# Side-chain changes in a minibinder against a cyanobacterial esterase

The starting design was a 71-residue minibinder, modelled with its first helix and C-terminal loop against an esterase from Cyanophyceae.

Target: MSNVTSIYIYLHGFASSPYSVKAQYLRDRFAQSQIPLILPDLNQGDFSNLTLTRQLQQVAAQFRETETPITLIGSSLGGLTAAWLGEKYPQVERLVLLAPAFGLLDRWLNRLGTTEVKQWEERGSLLVYHYGEKRSQPINYSFVTDTRQYPEHQLQRSVPTLILHGQRDDIVPIEYSRDYAKQRPWVELRELNSDHGLTDAMEQIWLAIAEFCQLL

Starting design: LDNMLKEFETLKSFYKYYSDEQKKQLQELKEILERMKKNGVSKEDYEEYQKKMKEFLESLEKSGLILKAKF

Structure prediction before any mutation:
Amino acid sequence: MSNVTSIYIYLHGFASSPYSVKAQYLRDRFAQSQIPLILPDLNQGDFSNLTLTRQLQQVAAQFRETETPITLIGSSLGGLTAAWLGEKYPQVERLVLLAPAFGLLDRWLNRLGTTEVKQWEERGSLLVYHYGEKRSQPINYSFVTDTRQYPEHQLQRSVPTLILHGQRDDIVPIEYSRDYAKQRPWVELRELNSDHGLTDAMEQIWLAIAEFCQLL
Amino acid sequence: LDNMLKEFETLKSFYKYYSDEQKKQLQELKEILERMKKNGVSKEDYEEYQKKMKEFLESLEKSGLILKAKF
């Protein structure tokens, strides 16, 4: 069987960056296998105007001028972004989703509460502590209106998918990944004894990725 | 310093939504920044700024004016 080299791209989560511990660990493990891992900064130096659409467009620009297959590895919001890229682009051959943010709007808006969401809409923006850039930054309400255009039941393309999700995740309950995998035979869910960050399971995550992507 | 000044301007843009106590906290941060701008960044001023900023952001979080979560 001939193997086609894949391009590997890591997609970080909301208020994170390509310099996170998780991103850098994976870059180093891919480098040890002599495989470049592309780590776009989805903040684009303009966190205020972040939308799911903008992230999709930025990542698609990484591969639209090549025919090489793409493997996406996405964490939380980056996982949701990866899932939508897999739906939209046949060039995406595999997905690895780390605690993917399925049900994002429902969870986020319920966490904030009705009053705070209304004020976000009325002001036009909400202050966020950006952990990746270590400062407070606004995010525009357009993030909410844009994300509503991505109904998750439309994620139906049979892209081989590995989901790795912590059983103690209190940010994105693992039930969202269980439900997703139950309805999609091409999706394998591996549950980990970990939280949303998954940082205490990074060796397990690497070994699972390496097996799934046939890197070793 | 430039990142601290940029962050301050962002926080100042929400001024009309702050309580009187939060407006006082913002003024304290401004005064520390002005000292650092005039005199250079000392360790004492930097540490005071970080402490006061942490207290301010905690107050904003309790009021629902800032989100401090990753996903």
């Amino acid at each position: 069987m001939s193997n086609v080299t894949s391009i590997y791209i890591y997609l970080h989560g909301f208020a994170s960056s390509p310099y996170s511990v998780k991103a850098q660990y994976l870059r180093d493990r891919f480098a040890q296998s002599q495989i470049p891992l592309i780590l776009p900064d989805l903040n684009q130096g303009d966190f205020s105007n972040l939308t799911l659409t903008r992230q999709l467009q930025q990542v698609a620009a990484q591969f639209r001028e090549t025919e090489t297959p793409i493997t996406l590895i996405g964490s939380s919001l980056g996982g949701l972004t990866a899932a939508w890229l897999g739906e939209k682009y046949p060039q995406v051959e595999r997905l690895v989703l780390l605690a993917p943010a399925f049900g994002l709007l429902d969870r986020w808006l319920n966490r904030l509460g009705t009053t705070e969401v209304k004020q976000w809409e009325e002001r036009g923006s909400l202050l966020v502590y950006h952990y990746g850039e270590k400062r407070s930054q606004p995010i525009n309400y357009s993030f909410v209106t844009d994300t509503r255009q991505y109904p998750e039941h439309q994620l139906q393309r049979s892209v081989p998918t590995l989901i790795l999700h912590g059983q103690r995740d209190d940010i994105v309950p693992i039930e969202y990944s269980r439900d997703y995998a139950k309805q999609r035979p091409w999706v394998e869910l591996r549950e980990l004894n970990s939280d949303h960050g998954l940082t205490d399971a990074m060796e397990q995550i690497w070994l699972a990725i390496a097996e799934f992507c046939q890197l070793l | 310093l430039d990142n601290m000044l940029k962050e301050f301007e962002t926080l100042k843009s929400f001024y009309k939504y702050y309580s009187d106590e939060q407006k006082k906290q913002l003024q304290e941060l401004k005064e520390i920044l002005e000292r650092m701008k005039k005199n250079g960044v000392s360790k004492e001023d930097y540490e005071e700024y970080q402490k006061k900023m942490k207290e301010f952001l905690e107050s904003l979080e309790k009021s629902g004016l800032i989100l401090k979560a990753k996903f």

On binder helix 1, E7 met target R135 and S136, while T10, L11, F14 and Y17 lay across target R123 to L127 and P138. Binder L57, on helix 3, touched target Y129. The binder's loop ran along the target's L127–Y129 strand and ended with F71 among target F14, L104, W108 and I171.

All structures and binding outcomes here were computed, and none was measured. Each variant changed one binder residue in the incumbent, the best design so far.

## 1. E to R at position 7

The E to R change at position 7 looked like a large step backward in predicted binding. E7 had hydrogen-bonded to the side chain and backbone of target S136 and rested against R135. With arginine, no reliable pose emerged. Losing a hydrogen-bond acceptor and placing positive charge beside R135 were plausible causes.

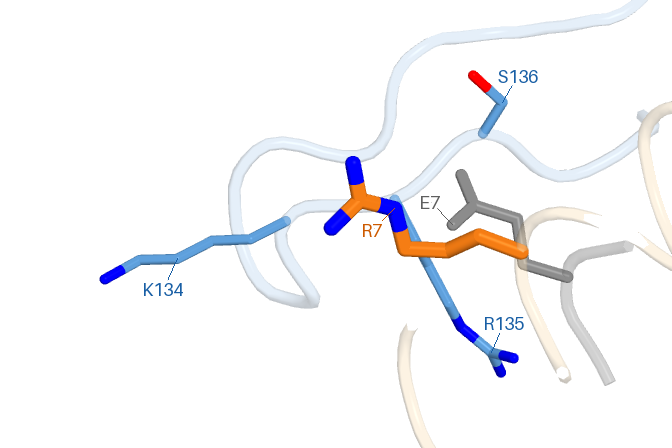
E to R at position 7 near target K134, R135 and S136, with the old side chain gray, the new one orange and target residues blue. Here and below, any dashes link polar atoms that lie close in one sampled model; a bond that most other predictions lack is treated as absent in the text.

## 2. L to F at position 67

Predicted binding after L to F at position 67 was about the same. The ring kept this loop residue's contact with target W108 and backbone bonds to L127 and Y129, and reached R111, L112 and L126. Binder F71 lost its packing against target F14, which may have offset the gains. L67 stayed.

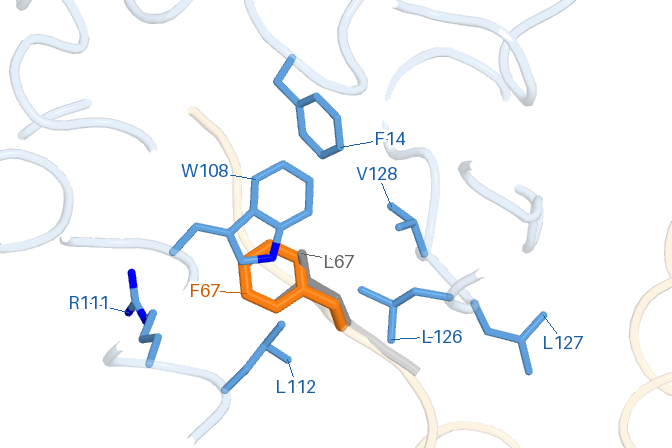
L to F at position 67, with target W108, R111, L112 and L126.

## 3. L to R at position 57

L to R at position 57 likely made a tighter binder, according to the prediction. Arginine still lay against target Y129, and its long, polar side chain added a hydrogen bond to S136, a possible source of the gain. This variant became the incumbent.

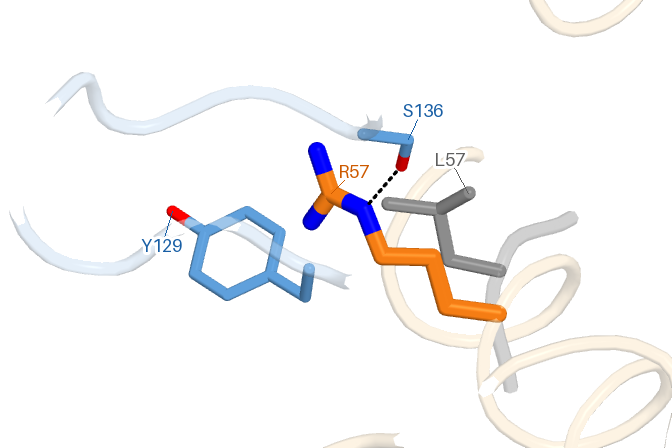
L to R at position 57, with target Y129 and S136.

## 4. K to E at position 68

By the model's reckoning, K to E at position 68 gave a weaker binder. The loop lysine had only grazed target Y129 and Y131. Glutamate settled against Y129, but binder R57 lost its bond to S136, I66 lost Y129 and binder F14 lost L126. The charge reversal seemed to unsettle neighbouring contacts, and K68 stayed.

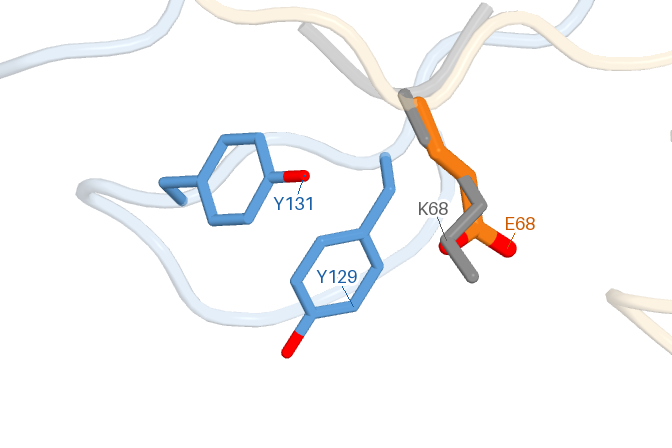
K to E at position 68, with target Y129 and Y131.

## 5. L to T at position 67

The L to T change at position 67 looked like an improvement in modelled binding. Threonine retained the backbone bonds to target L127 and Y129 and added packing on L126 and V128. Binder A69 reached W108 and the K68 backbone bonded to Y131, although F71 lost I171. Beta-branched residues favor extended backbones, which probably suited pairing with the target strand. T67 was carried forward.

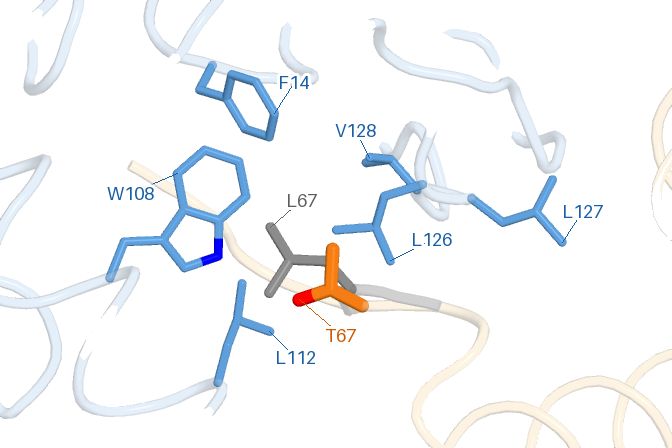
L to T at position 67, with target W108, L126, L127 and V128.

## 6. I to F at position 66

Computed binding after I to F at position 66 was stronger. Both loop side chains covered target L127, V128 and Y129, but the broader ring may have fitted that surface better. Binder N3 also gained contacts with target E133, K134 and R135, while a few others lapsed, including the K68 backbone bond to Y131. F66 joined the incumbent.

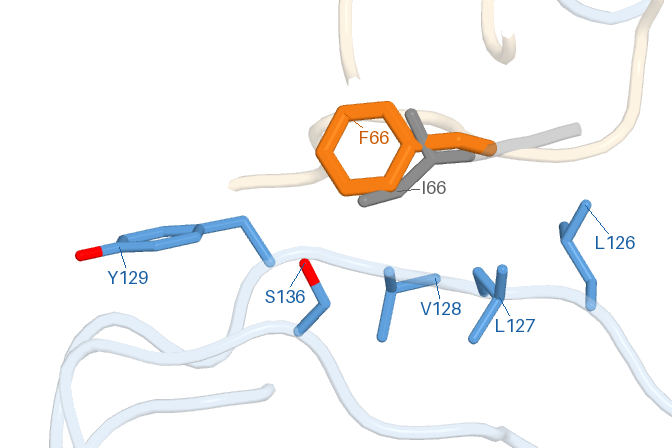
I to F at position 66, with target L127, V128 and Y129.

## 7. R to L at position 57

R to L at position 57 was predicted to leave binding about as tight as the incumbent's. Leucine gave up the packing on target Y129 and the bond to S136, which it merely brushed. That bond was apparently dispensable with F66 and T67 present, though the contacts did not show why. R57 was retained.

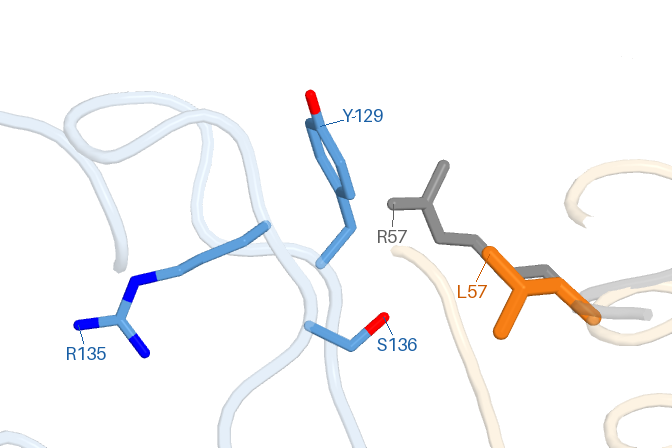
R to L at position 57, with target Y129, R135 and S136.

## 8. K to Q at position 70

The model rated K to Q at position 70 roughly level with the incumbent. Both loop residues leaned on target Y131 and bonded to H196 through their backbone, so the positive charge seemed unnecessary. K70 stayed.

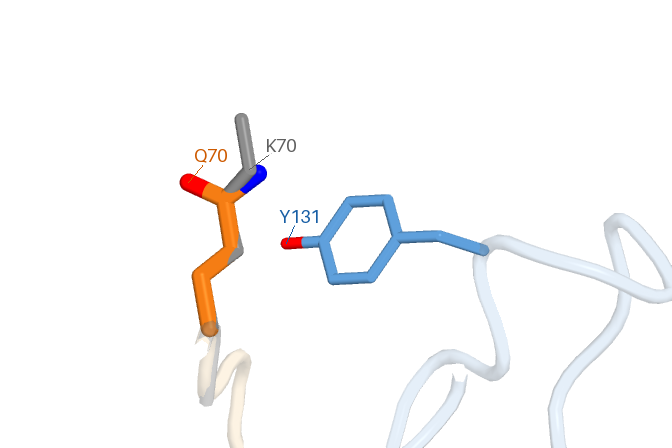
K to Q at position 70, with target Y131.

## 9. K to I at position 6

Honestly, K to I at position 6 looked like a wash in the prediction. Either side chain on helix 1 rested against target R135, and removing the like charge brought no evident benefit. The change was dropped.

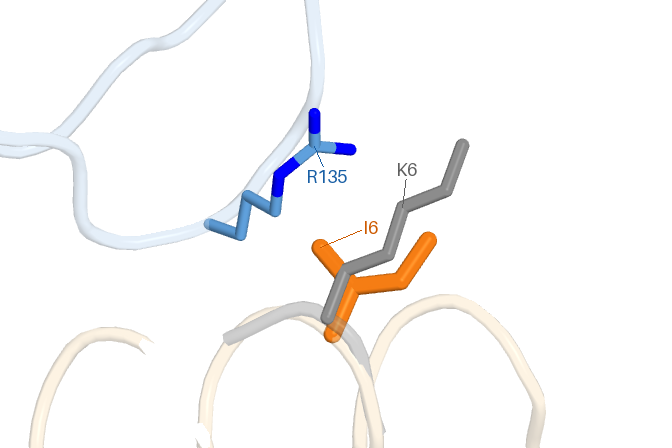
K to I at position 6, with target R135.

## 10. A to R at position 69

Modelled binding after A to R at position 69 was weaker. The loop alanine had nestled against target F14 and W108. Arginine lost that packing and sat near R107 and R111, where repulsion probably counted against it. Binder T67 also lost L112, and F71 lost its backbone bond to L77. A69 stayed.

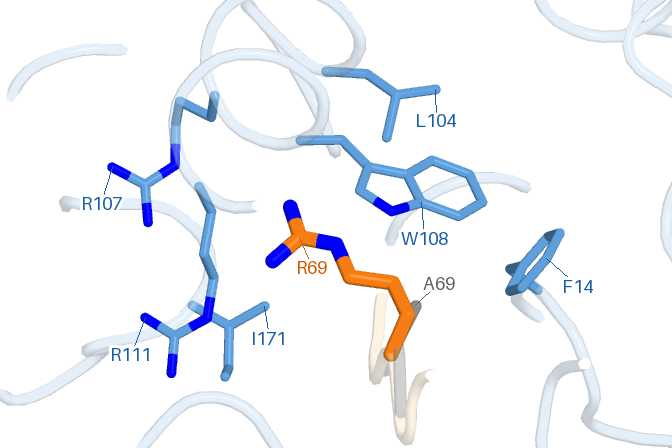
A to R at position 69, with target F14, R107, W108 and R111.

## 11. F to S at position 66

F to S at position 66 likely loosened binding, as computed. Serine touched target L127 and bonded to its backbone but no longer covered V128 or Y129. The bonds from binder N3 to E133 and R57 to S136 also disappeared. A small polar group seemed a poor substitute for hydrophobic bulk, and F66 stayed.

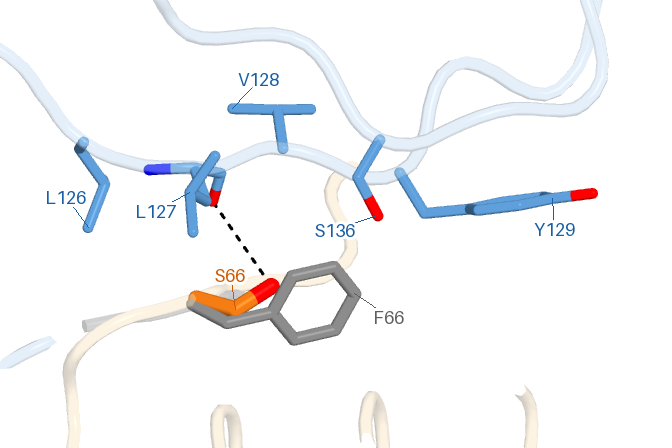
F to S at position 66, with target L127, V128 and Y129.

## 12. F to Y at position 71

By the model's reckoning, F to Y at position 71 bound about as well as the incumbent. The terminal residue kept its backbone bonds to target F14, S76 and L77 and its packing on L104 and W108. Tyrosine traded packing on target F14 for R107, I171 and V172, and bonded to the W108 backbone. Either ring appeared to suit this pocket, and F71 stayed.

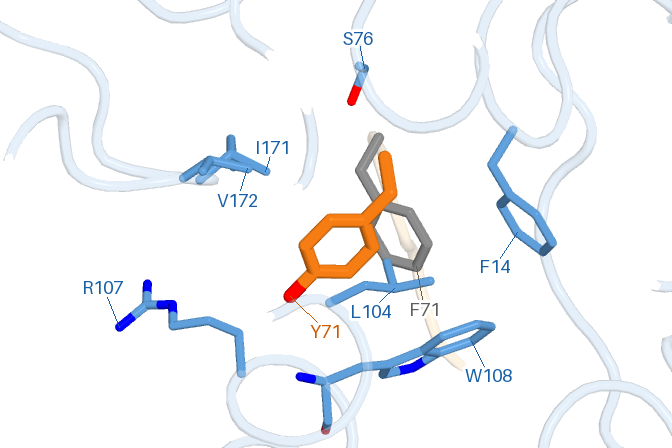
F to Y at position 71, with target F14, L104, R107, W108, I171 and V172.

## 13. K to Y at position 6

K to Y at position 6 looked like another wash in predicted binding. Tyrosine lay against target R135 as lysine and isoleucine had, suggesting a contact indifferent to side-chain type. K6 remained.

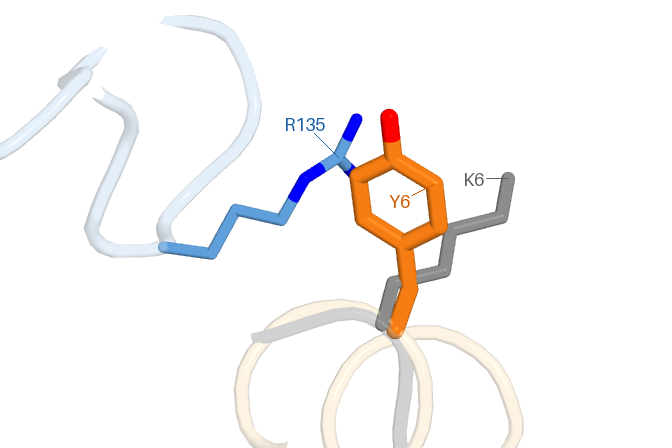
K to Y at position 6, with target R135.

## 14. T to V at position 67

Expected binding after T to V at position 67 was essentially unchanged. Valine kept the backbone bonds to target L127 and Y129 and the contact with L126, but lost L112. The two residues share a branched shape, which seemed to matter more than threonine's hydroxyl. T67 stayed.

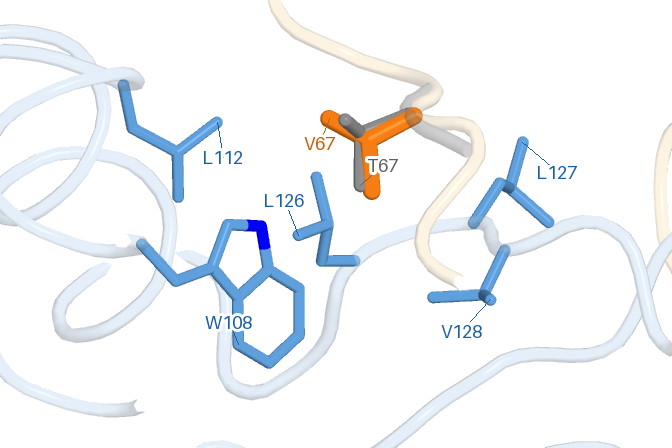
T to V at position 67, with target L112, L126, L127 and V128.

## 15. L to V at position 11

L to V at position 11 was predicted to make the binder neither tighter nor looser. The shorter side chain on helix 1 only skimmed target L127, where leucine had packed. Binder F14 regained L126, perhaps compensating. L11 was kept.

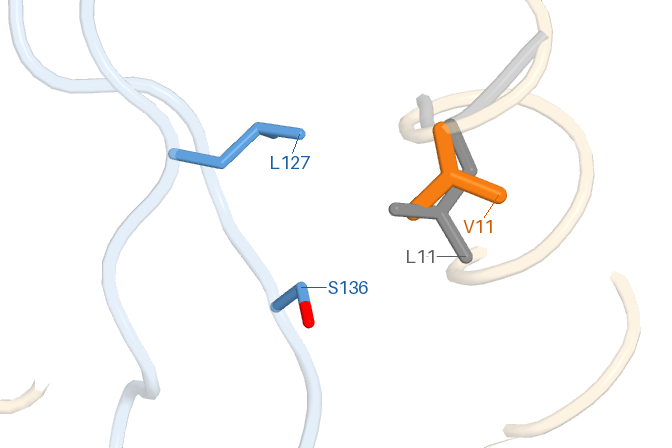
L to V at position 11, with target L127 and S136.

## 16. E to R at position 7

By the model's reckoning, E to R at position 7 gave a far weaker binder than the incumbent. As in the first variant, no trustworthy pose replaced the one in which E7 bonded to target S136 beside R135. The changes adopted since had not made arginine tolerable, and E7 stayed.

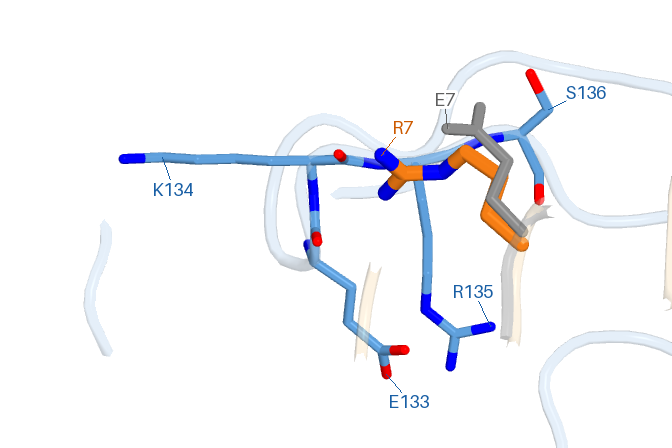
E to R at position 7, laid onto the earlier design's pose, with target E133, K134, R135 and S136.

## What the predictions favored

The best design was variant 6, combining R57, F66 and T67. Its interface was modelled with confidence, and its predicted binding was far better than the starting design's.

Final design: LDNMLKEFETLKSFYKYYSDEQKKQLQELKEILERMKKNGVSKEDYEEYQKKMKEFRESLEKSGLFTKAKF

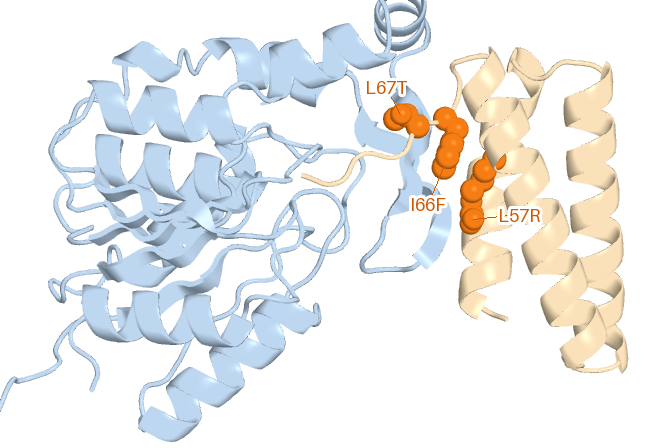
The final complex, with the target pale blue, the binder pale orange and side chains that differ from the start as orange spheres.

The predictions favored a binder loop paired with the target's L127–Y129 strand, with a large hydrophobic side chain at 66 and a small beta-branched one at 67. Alanine at 69 and an aromatic ring at 71 suited the region around target W108. On helix 1, they favored glutamate at 7, beside target R135 and S136. Binder F14 spanned target R123 to P138 but was never varied.

Arginine at 57 helped initially and later appeared optional, while positions 6, 11 and 70 tolerated the substitutions tried. The changes to avoid were serine at 66, glutamate at 68, and arginine facing the target's own arginines, at 69 and above all at 7.